Student: The target is the pyridoxamine 5'-phosphate oxidase N-terminal domain-containing protein, with this sequence: MSNPPLPEEAVAMLKKPNPAVIATLRSDGQPVSTATWYLWDDGRILINMDKGRKRLDHIRADPRVTLTVLDEDNWYTHVSIIGHVAELRDDTDLSGIDRLAQQYLGKEYPQRDRGRVSAWIEIDRWHGWGAHKDNSQPG

The starting design is an antibody Fv: VH: EVTLKESGPALVKPTQTLTLTCTFSGFSLDTFGVSVGWIRQPPGKALEWLANIFWDDDKVYNPSLKNRLTISKDTSKNQVVLTMTNMDPVDTATYYCARLKGSRITVWGQGTMVTVSS VL: DIQMTQSPSSLSASVGDRVTITCLASEDIYDFLAWYQQKPGKAPKLLIYAADILQSGVPSRFSGSGSGTDYTLTISSLQPEDFATYYCQQDLRYPWTFGGGTKVEIK

Structure prediction before any mutation:
Amino acid sequence: MSNPPLPEEAVAMLKKPNPAVIATLRSDGQPVSTATWYLWDDGRILINMDKGRKRLDHIRADPRVTLTVLDEDNWYTHVSIIGHVAELRDDTDLSGIDRLAQQYLGKEYPQRDRGRVSAWIEIDRWHGWGAHKDNSQPG
Amino acid sequence: EVTLKESGPALVKPTQTLTLTCTFSGFSLDTFGVSVGWIRQPPGKALEWLANIFWDDDKVYNPSLKNRLTISKDTSKNQVVLTMTNMDPVDTATYYCARLKGSRITVWGQGTMVTVSS
Amino acid sequence: DIQMTQSPSSLSASVGDRVTITCLASEDIYDFLAWYQQKPGKAPKLLIYAADILQSGVPSRFSGSGSGTDYTLTISSLQPEDFATYYCQQDLRYPWTFGGGTKVEIK
């Protein structure tokens, strides 16, 4: 695992609409993971979720998260991130989810009638594989 | 390898309908997150976005063209078709099709010049 | 609609010069900005996407910078093959819009 900042090559990969998996912690310490959209946002990772998601309650109680991002063109290339949610903001006008939808879909998010929350993840540590392999990880 | 090629008439008379076909290879327009768009460029002028068609058959059009545009696809033929009604000499331009992944234009066709003249 | 104002409209420069082209968006575009190079008779070629990410195969003398509404393309040492017209484009919201272009000519 390496300290930030990430090298330019890893950042360039993260700016693509890659498949990603986020893991959060329940109050009993149980990890829970799910697929998610994300957006690289000026050194942080932006995610967005339905306001009614239990994951949001877990993040509020324990902000530690991991995000694993697989390159959309070569899933053997990936970046794993250890971080924490540093900021939560209501997405009242849906502009937050629309930024993610524009990257992944090329259009605004279709569901307009549910409340959403944006979360910004600060990166604490990272690890790369394939083209972004950490030198501490033999081949 | 991803390629796109535009085809259609080089000359159209005012008021006629233009039909352009984009034939592509190296990708499927059924793939999630993939779309094809049309952009034009009048001689010596800036680029103007016209329309996109998405993998799920959703469509978006430049509102400045006042319903003159229709975009459709035939994924079995790897084709996207743009029609533009009521052509005018100001519509003289090179017309490009392009592949998009999300919002990013990843590959451009070579373009086809369309002249609108009596 | 998001308006893209590009400046200058043209410039003359010599090989080896540092060239800077500016693009101003009418509202925040959150780095949803691309730069294209176009040579006469050719389709545009992507140089920079996401404001500052260099497209594969593009020489390192090209760089993008800026945030919010103000974005810049820089060519650190102009080469003969760089004489072309350059365009910025926002891809945040439809209609997608392009800057008016900057023609870079040999002095």

How does it sit on the target?

Tutor: All structures and binding changes here are computed predictions, not measurements. Binder residues carry HC or LC for heavy or light chain, the rest are the target's, and numbering runs sequentially along each chain.

The Fv covers a target helix and the loop after it. On the helix, LC Tyr30 and LC Phe32 rest against Arg99, while LC Phe32, LC Asp91 and HC Ser103 gather around Gln102. The first two HC loops cover Leu105 through Lys107. Elsewhere, the second LC loop meets Ala12 and Lys15.

Student: HC Phe32 lies against Leu105, HC Lys101 forms salt bridges with Glu72 and Asp73, and LC Tyr94 touches Gly106 and Lys107. What is the expected effect of HC Phe32Tyr/HC Lys101Asp/LC Tyr94Phe?

Tutor: Binding is expected to stay about the same, so the starting design remains the parent, our running best. HC Tyr32 still meets Leu105, but the salt bridges go, as do the hydrogen bonds from LC 94 to Gly106 and HC Ser103 to Gln102. Those contacts may contribute little, or the swaps may offset one another.

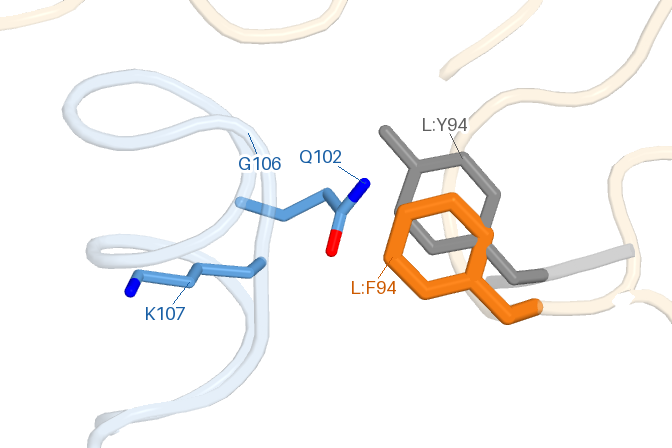
LC Tyr94Phe, with the old side chain gray, the new one orange, and target Gln102, Gly106 and Lys107 blue. Each close-up shows one of several predicted models, with close polar atoms joined by dashes; the text counts only contacts that most of the models share.

Student: LC Ile53 sits against Ala12 and Lys15. Is LC Ile53His predicted to strengthen or weaken binding?

Tutor: It is predicted to weaken it, and the parent stays. Histidine touches Ala12 and hydrogen-bonds to its backbone, but lets go of Lys15. A nonpolar side chain probably better suits alanine's methyl group and lysine's hydrocarbon stem.

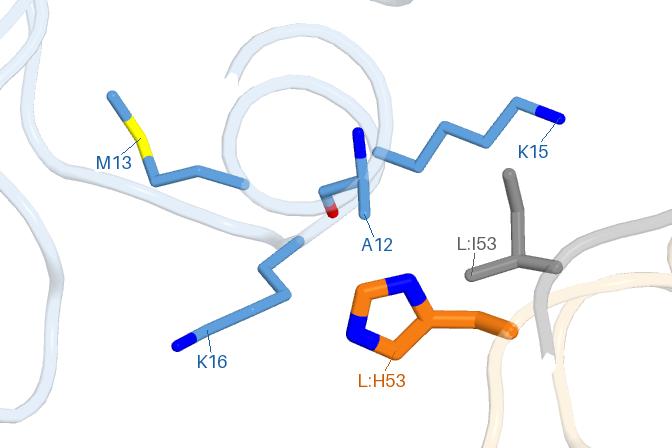
LC Ile53His beside target Ala12, Met13, Lys15 and Lys16.

Student: HC Lys101 pairs with Glu72 and Asp73, framework residue LC Tyr49 grazes Ala12, and LC Leu92 grazes Arg99 and Gln102. Is HC Lys101Asp/LC Tyr49Met/LC Leu92Asn harmful or helpful?

Tutor: Very harmful, by prediction, so it is dropped. The mutant has no reliable placement on the target. Since HC Lys101Asp is tolerated in the first mutant, suspicion falls on the LC swaps, though neither is isolated.

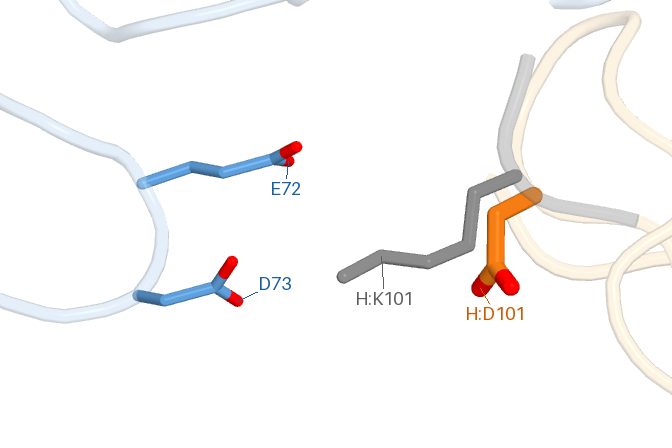
HC Lys101Asp beside target Glu72 and Asp73.

Student: HC Thr31 has no stable contact, HC Trp55 leans on Leu105, and HC Gly102 skims Gln102 through Gly106. What should we expect from HC Thr31Ser/HC Trp55Phe/HC Gly102Ala?

Tutor: It is expected to diminish binding, so the parent holds. HC Phe55 hardly reaches Leu105, HC Ala102 skims the same stretch, and HC Ser103 loses its backbone bond to Gln102. The smaller ring may cover leucine poorly, or the added methyl may shift the loop.

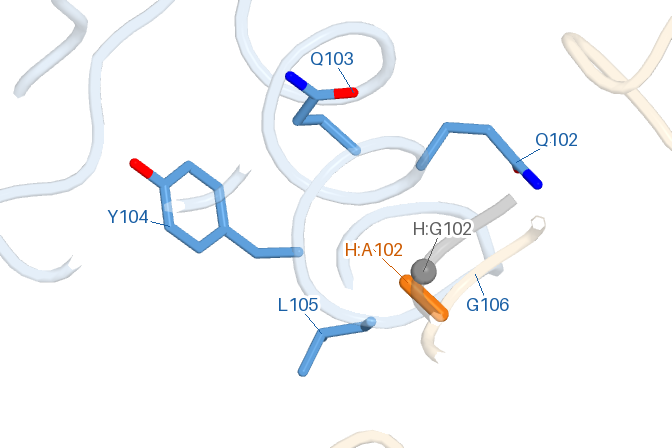
HC Gly102Ala beside target Gln102 through Gly106.

Student: LC Phe32 presses against Arg99 and Gln102. Is LC Phe32Leu predicted to strengthen or weaken binding?

Tutor: It is predicted to weaken it greatly, and is set aside. No dependable bound arrangement emerges. A flat aromatic face probably supports these long side chains in a way that branched leucine cannot.

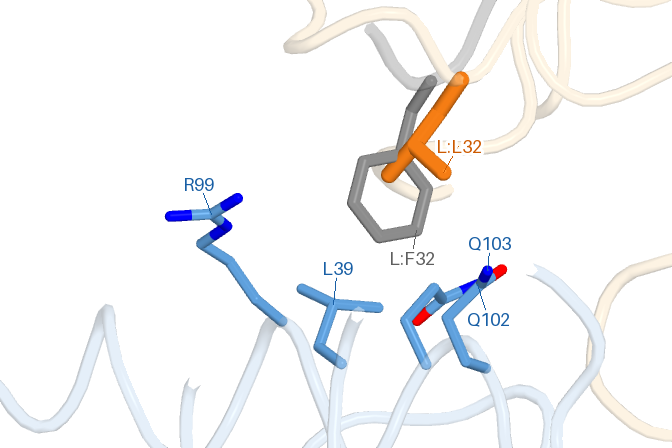
LC Phe32Leu among target Leu39, Arg99, Gln102 and Gln103.

Student: HC Ser103 touches Gln102, and their backbones share a hydrogen bond. Is HC Ser103Gly harmful or helpful?

Tutor: Helpful, as modelled, and this mutant becomes the parent. Glycine keeps the backbone bond but gives up the packing. LC Asp31 gains a salt bridge to Lys15, and LC Phe32 trades Arg99 for Gln103. In this setting, a more flexible loop may let the Fv settle differently.

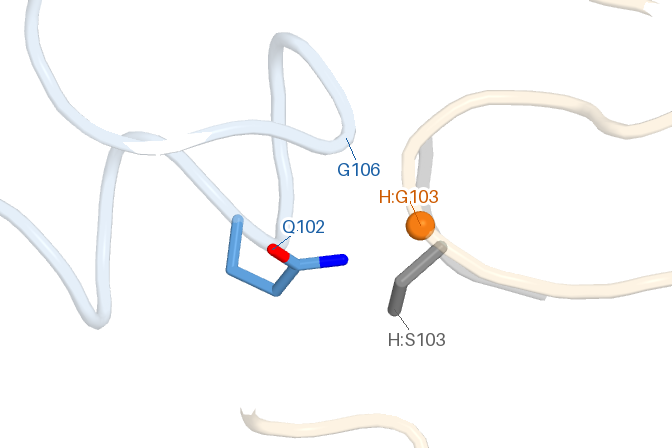
HC Ser103Gly beside target Gln102 and Gly106.

Student: LC Leu92 only brushes Arg99 and Gln102. What is the expected effect of LC Leu92Gln?

Tutor: It is expected to diminish binding sharply, so leucine stays. The mutant cannot be placed with confidence, and such light contacts don't explain the loss. Leucine may help shape its own loop or support neighboring rings.

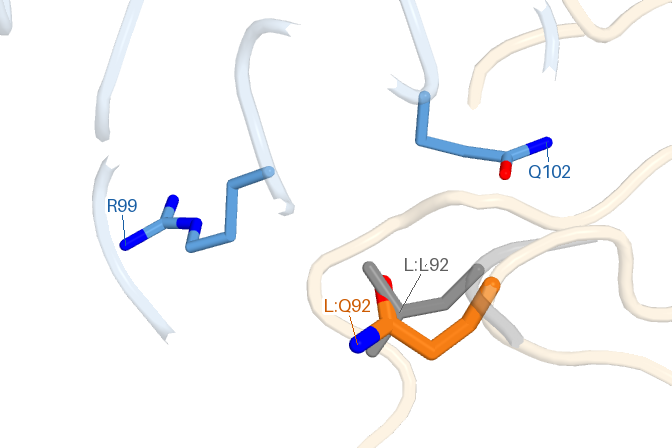
LC Leu92Gln beside target Arg99 and Gln102.

Student: Back at LC Ile53, against Ala12 and Lys15, does the prediction for LC Ile53Val show stronger or weaker binding?

Tutor: Predicted binding is stronger, and the swap joins HC Ser103Gly in the parent. Valine touches the same residues. It remains nonpolar and branched but is a carbon smaller, which may let the loop fit more comfortably against this helix.

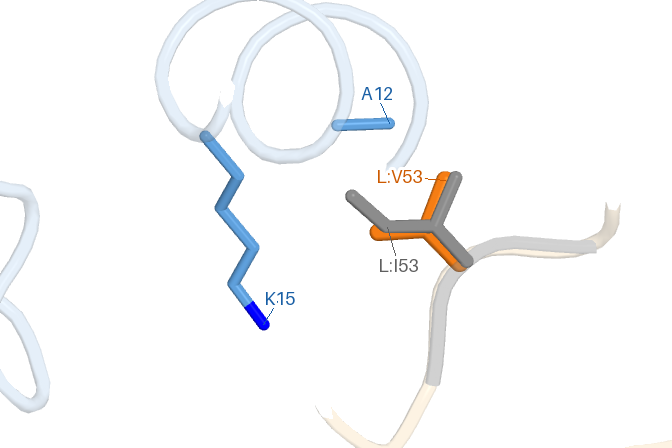
LC Ile53Val beside target Ala12 and Lys15.

Student: HC Asp56 makes a salt bridge with Lys107. Does HC Asp56Tyr harm or help the complex?

Tutor: It is predicted to harm it, so aspartate stays. Tyrosine touches Leu105 and Lys107 and hydrogen-bonds to the Leu105 backbone. HC Lys101 picks up Asp73 and LC Tyr94 picks up Lys107, but HC Phe32 leaves Leu105, and the HC Gly103 backbone bond slips from Gln102 to Gln103. The new contacts apparently don't repay the lost charge pair and the shifted fit.

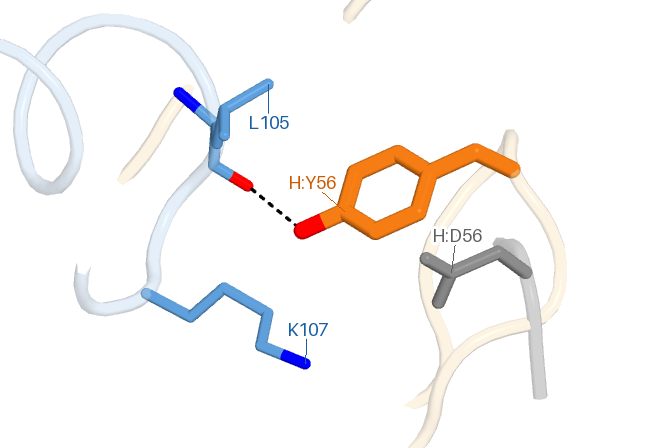
HC Asp56Tyr beside target Leu105 and Lys107.

Student: HC Gly103 bonds to the Gln102 backbone, HC Arg104 grazes Lys15 and Pro17, and LC Trp96 grazes Gln102. What effect is expected from HC Gly103Ser/HC Arg104Val/LC Trp96Phe?

Tutor: It is expected to enhance binding, and all three swaps enter the parent. The restored serine keeps the backbone bond and nestles against Gln102. HC Val104 has no stable contact, LC Phe96 still grazes Gln102, and HC Trp55 gains Lys107. Removing a positive charge near Lys15 could help, but no single swap can take the credit.

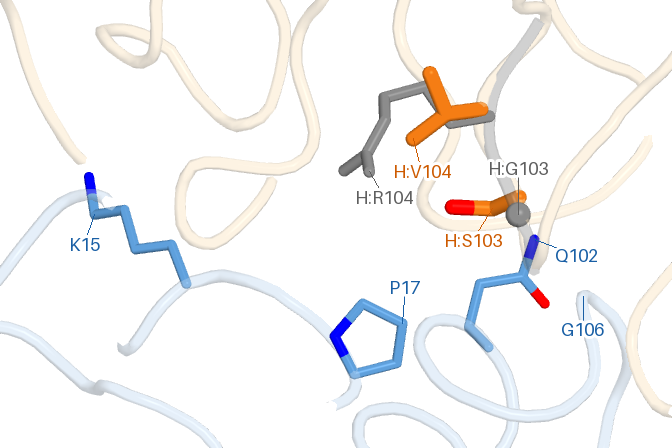
HC Gly103Ser/HC Arg104Val with target Lys15, Pro17, Gln102 and Gly106.

Student: LC Tyr94 hydrogen-bonds to the Gly106 backbone. Is LC Tyr94Trp predicted to strengthen or weaken binding?

Tutor: Neither; predicted binding stays about the same, and the parent is kept. Tryptophan makes the same bond, which suggests that the exact ring matters little here.

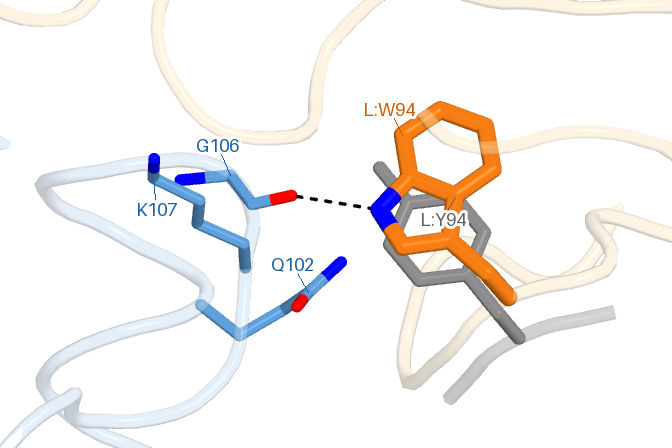
LC Tyr94Trp beside target Gln102, Gly106 and Lys107.

Student: LC Phe32 now contacts Leu39, Arg99, Gln102 and Gln103. Is LC Phe32His harmful or helpful?

Tutor: It is computed to be very harmful, so phenylalanine stays. Histidine retains only a faint touch on Gln102. With leucine also faring badly, this site seems to need a ring that is both broad and nonpolar.

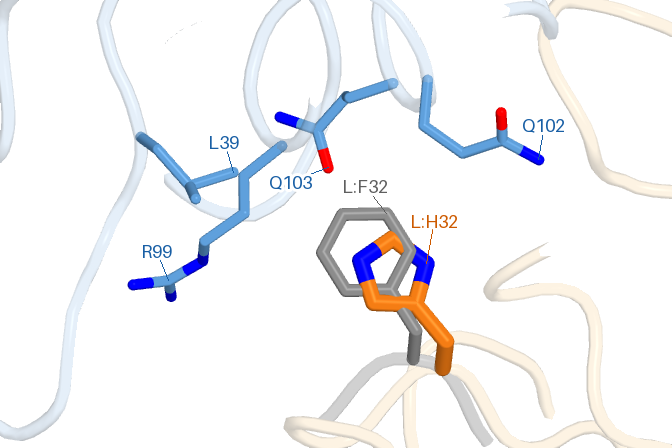
LC Phe32His among target Leu39, Arg99, Gln102 and Gln103.

Student: HC Phe54 covers Gly106 and Lys107, HC Gly102 skims Gln102 through Gly106, and LC Leu92 brushes Arg99 and Gln102. What is the expected effect of HC Phe54Trp/HC Gly102Asn/LC Leu92Asn?

Tutor: Binding is expected to fall steeply, and the parent stands. There is no trustworthy complex to inspect. Either larger HC residue could crowd the target, and every mutant with a polar residue at LC 92 has fared badly, but the causes can't be separated.

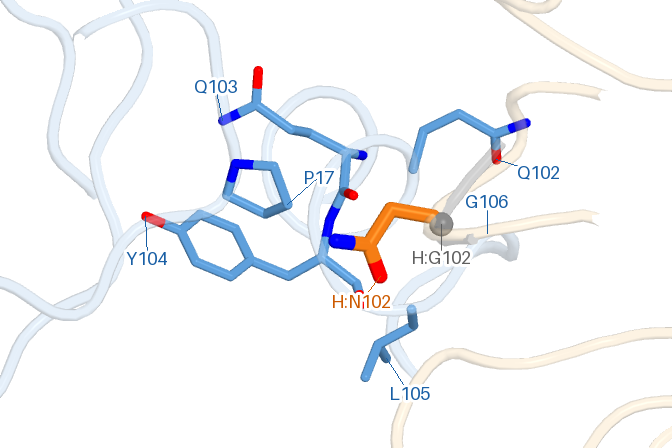
HC Gly102Asn, with the mutant overlaid on the parent's pose, near target Pro17 and Gln102 through Gly106.

Student: Given that bond from LC Tyr94 to the Gly106 backbone, is LC Tyr94Arg predicted to tighten or loosen binding?

Tutor: Neither; the prediction is about level, so tyrosine remains. Arginine also bonds to Gly106. LC Phe32 loses Gln102, and a backbone bond to Gln102 passes from LC Asp91 to LC Leu92. A backbone carbonyl can accept many different donors, which may explain the tolerance.

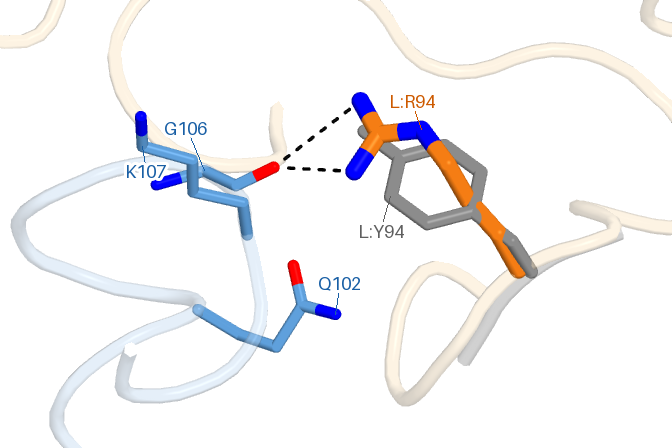
LC Tyr94Arg beside target Gln102, Gly106 and Lys107.

Student: HC Asp58 lies against Lys107 in a salt bridge, LC Phe32 meets Leu39, Arg99, Gln102 and Gln103, and LC Tyr94 bonds to Gly106. Is HC Asp58Trp/LC Phe32Leu/LC Tyr94Thr harmful or helpful?

Tutor: Severely harmful, the prediction says, and none is kept. Where this mutant sits is uncertain. LC Phe32Leu is damaging alone in the starting design and might suffice, though losing a charge partner for Lys107 could add to it.

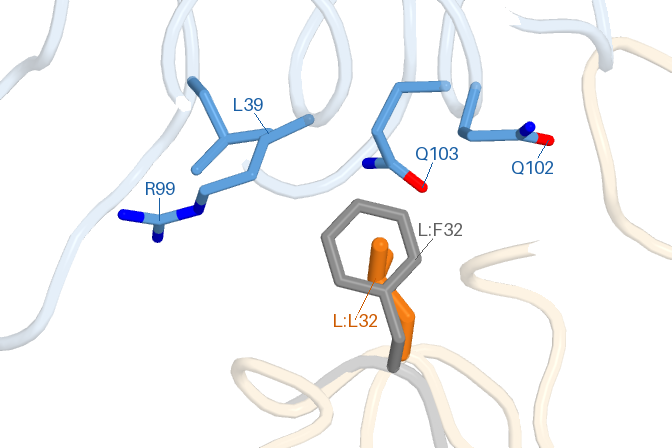
LC Phe32Leu with target Leu39, Arg99, Gln102 and Gln103.

Student: HC Phe54 lies over Gly106 and Lys107. How is HC Phe54Ile expected to affect binding?

Tutor: It is expected to diminish it, so the parent is unchanged. Isoleucine keeps only Lys107, HC Trp55 loses Leu105 and Lys107, and the bond to Gln102 again moves from LC Asp91 to LC Leu92. The ring probably lies flat on glycine's exposed backbone and braces the neighboring tryptophan.

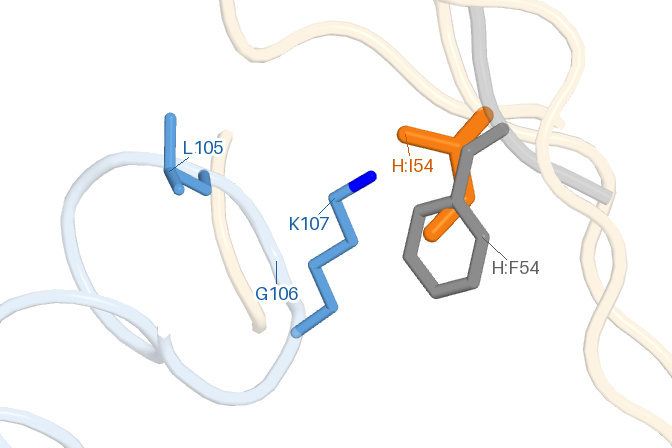
HC Phe54Ile beside target Leu105, Gly106 and Lys107.

Student: LC Val53 touches Ala12 and Lys15. Is LC Val53Ile predicted to strengthen or weaken binding in this parent?

Tutor: It is predicted to weaken it, so valine stays. Isoleucine reaches the same residues, but LC Ala50 loses its packing and backbone hydrogen bond with Lys15. The extra carbon plausibly props the loop away from the helix.

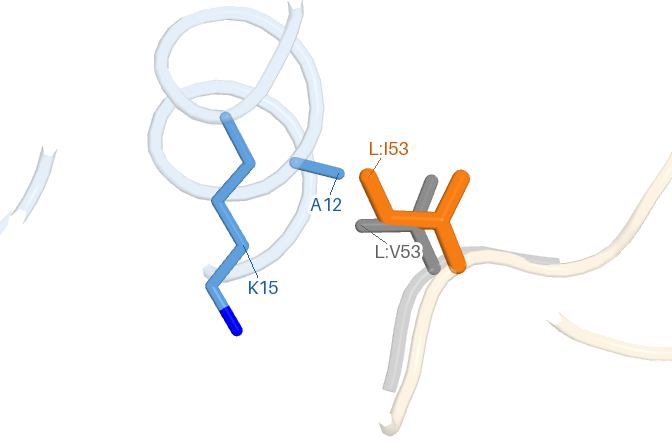
LC Val53Ile beside target Ala12 and Lys15.

Student: Which design comes out best overall?

Tutor: The one differing from the start by HC Arg104Val/LC Ile53Val/LC Trp96Phe, with HC 103 back at serine. It is predicted to bind far better than the start, with a confidently modelled interface. Its sequence is: VH: EVTLKESGPALVKPTQTLTLTCTFSGFSLDTFGVSVGWIRQPPGKALEWLANIFWDDDKVYNPSLKNRLTISKDTSKNQVVLTMTNMDPVDTATYYCARLKGSVITVWGQGTMVTVSS VL: DIQMTQSPSSLSASVGDRVTITCLASEDIYDFLAWYQQKPGKAPKLLIYAADVLQSGVPSRFSGSGSGTDYTLTISSLQPEDFATYYCQQDLRYPFTFGGGTKVEIK

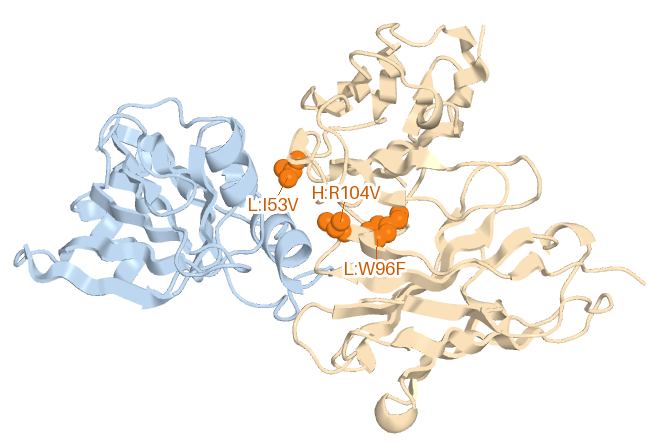
The whole final complex, with the target pale blue, the binder pale orange, and side chains that differ from the start as orange spheres.

Student: So what does this target want from a binder?

Tutor: The predictions favor a hold on three patches. Around target Gln102, they favor phenylalanine at LC 32, with backbone hydrogen bonds from HC 103 and LC 91. Across Leu105 to Lys107, they favor aromatic rings at HC 32, HC 54 and HC 55, with HC Asp56 and HC Asp58 answering the lysine's charge. At Ala12 and Lys15, they favor compact, nonpolar LC Ala50 and LC Val53, flanked by acidic LC Asp31 and LC Asp52. Single swaps support the choices at LC 32, LC 53, HC 54 and HC 56 most directly.

LC 94 accepts several hydrogen-bond donors, while HC Val104 and LC Phe96 are supported only as part of a combination. The predictions argue against leucine or histidine at LC 32, a polar residue at LC 92, extra bulk at LC 53, and giving up the HC 54 ring or the HC 56 charge. More tentatively, they favor leaving HC Gly102 small.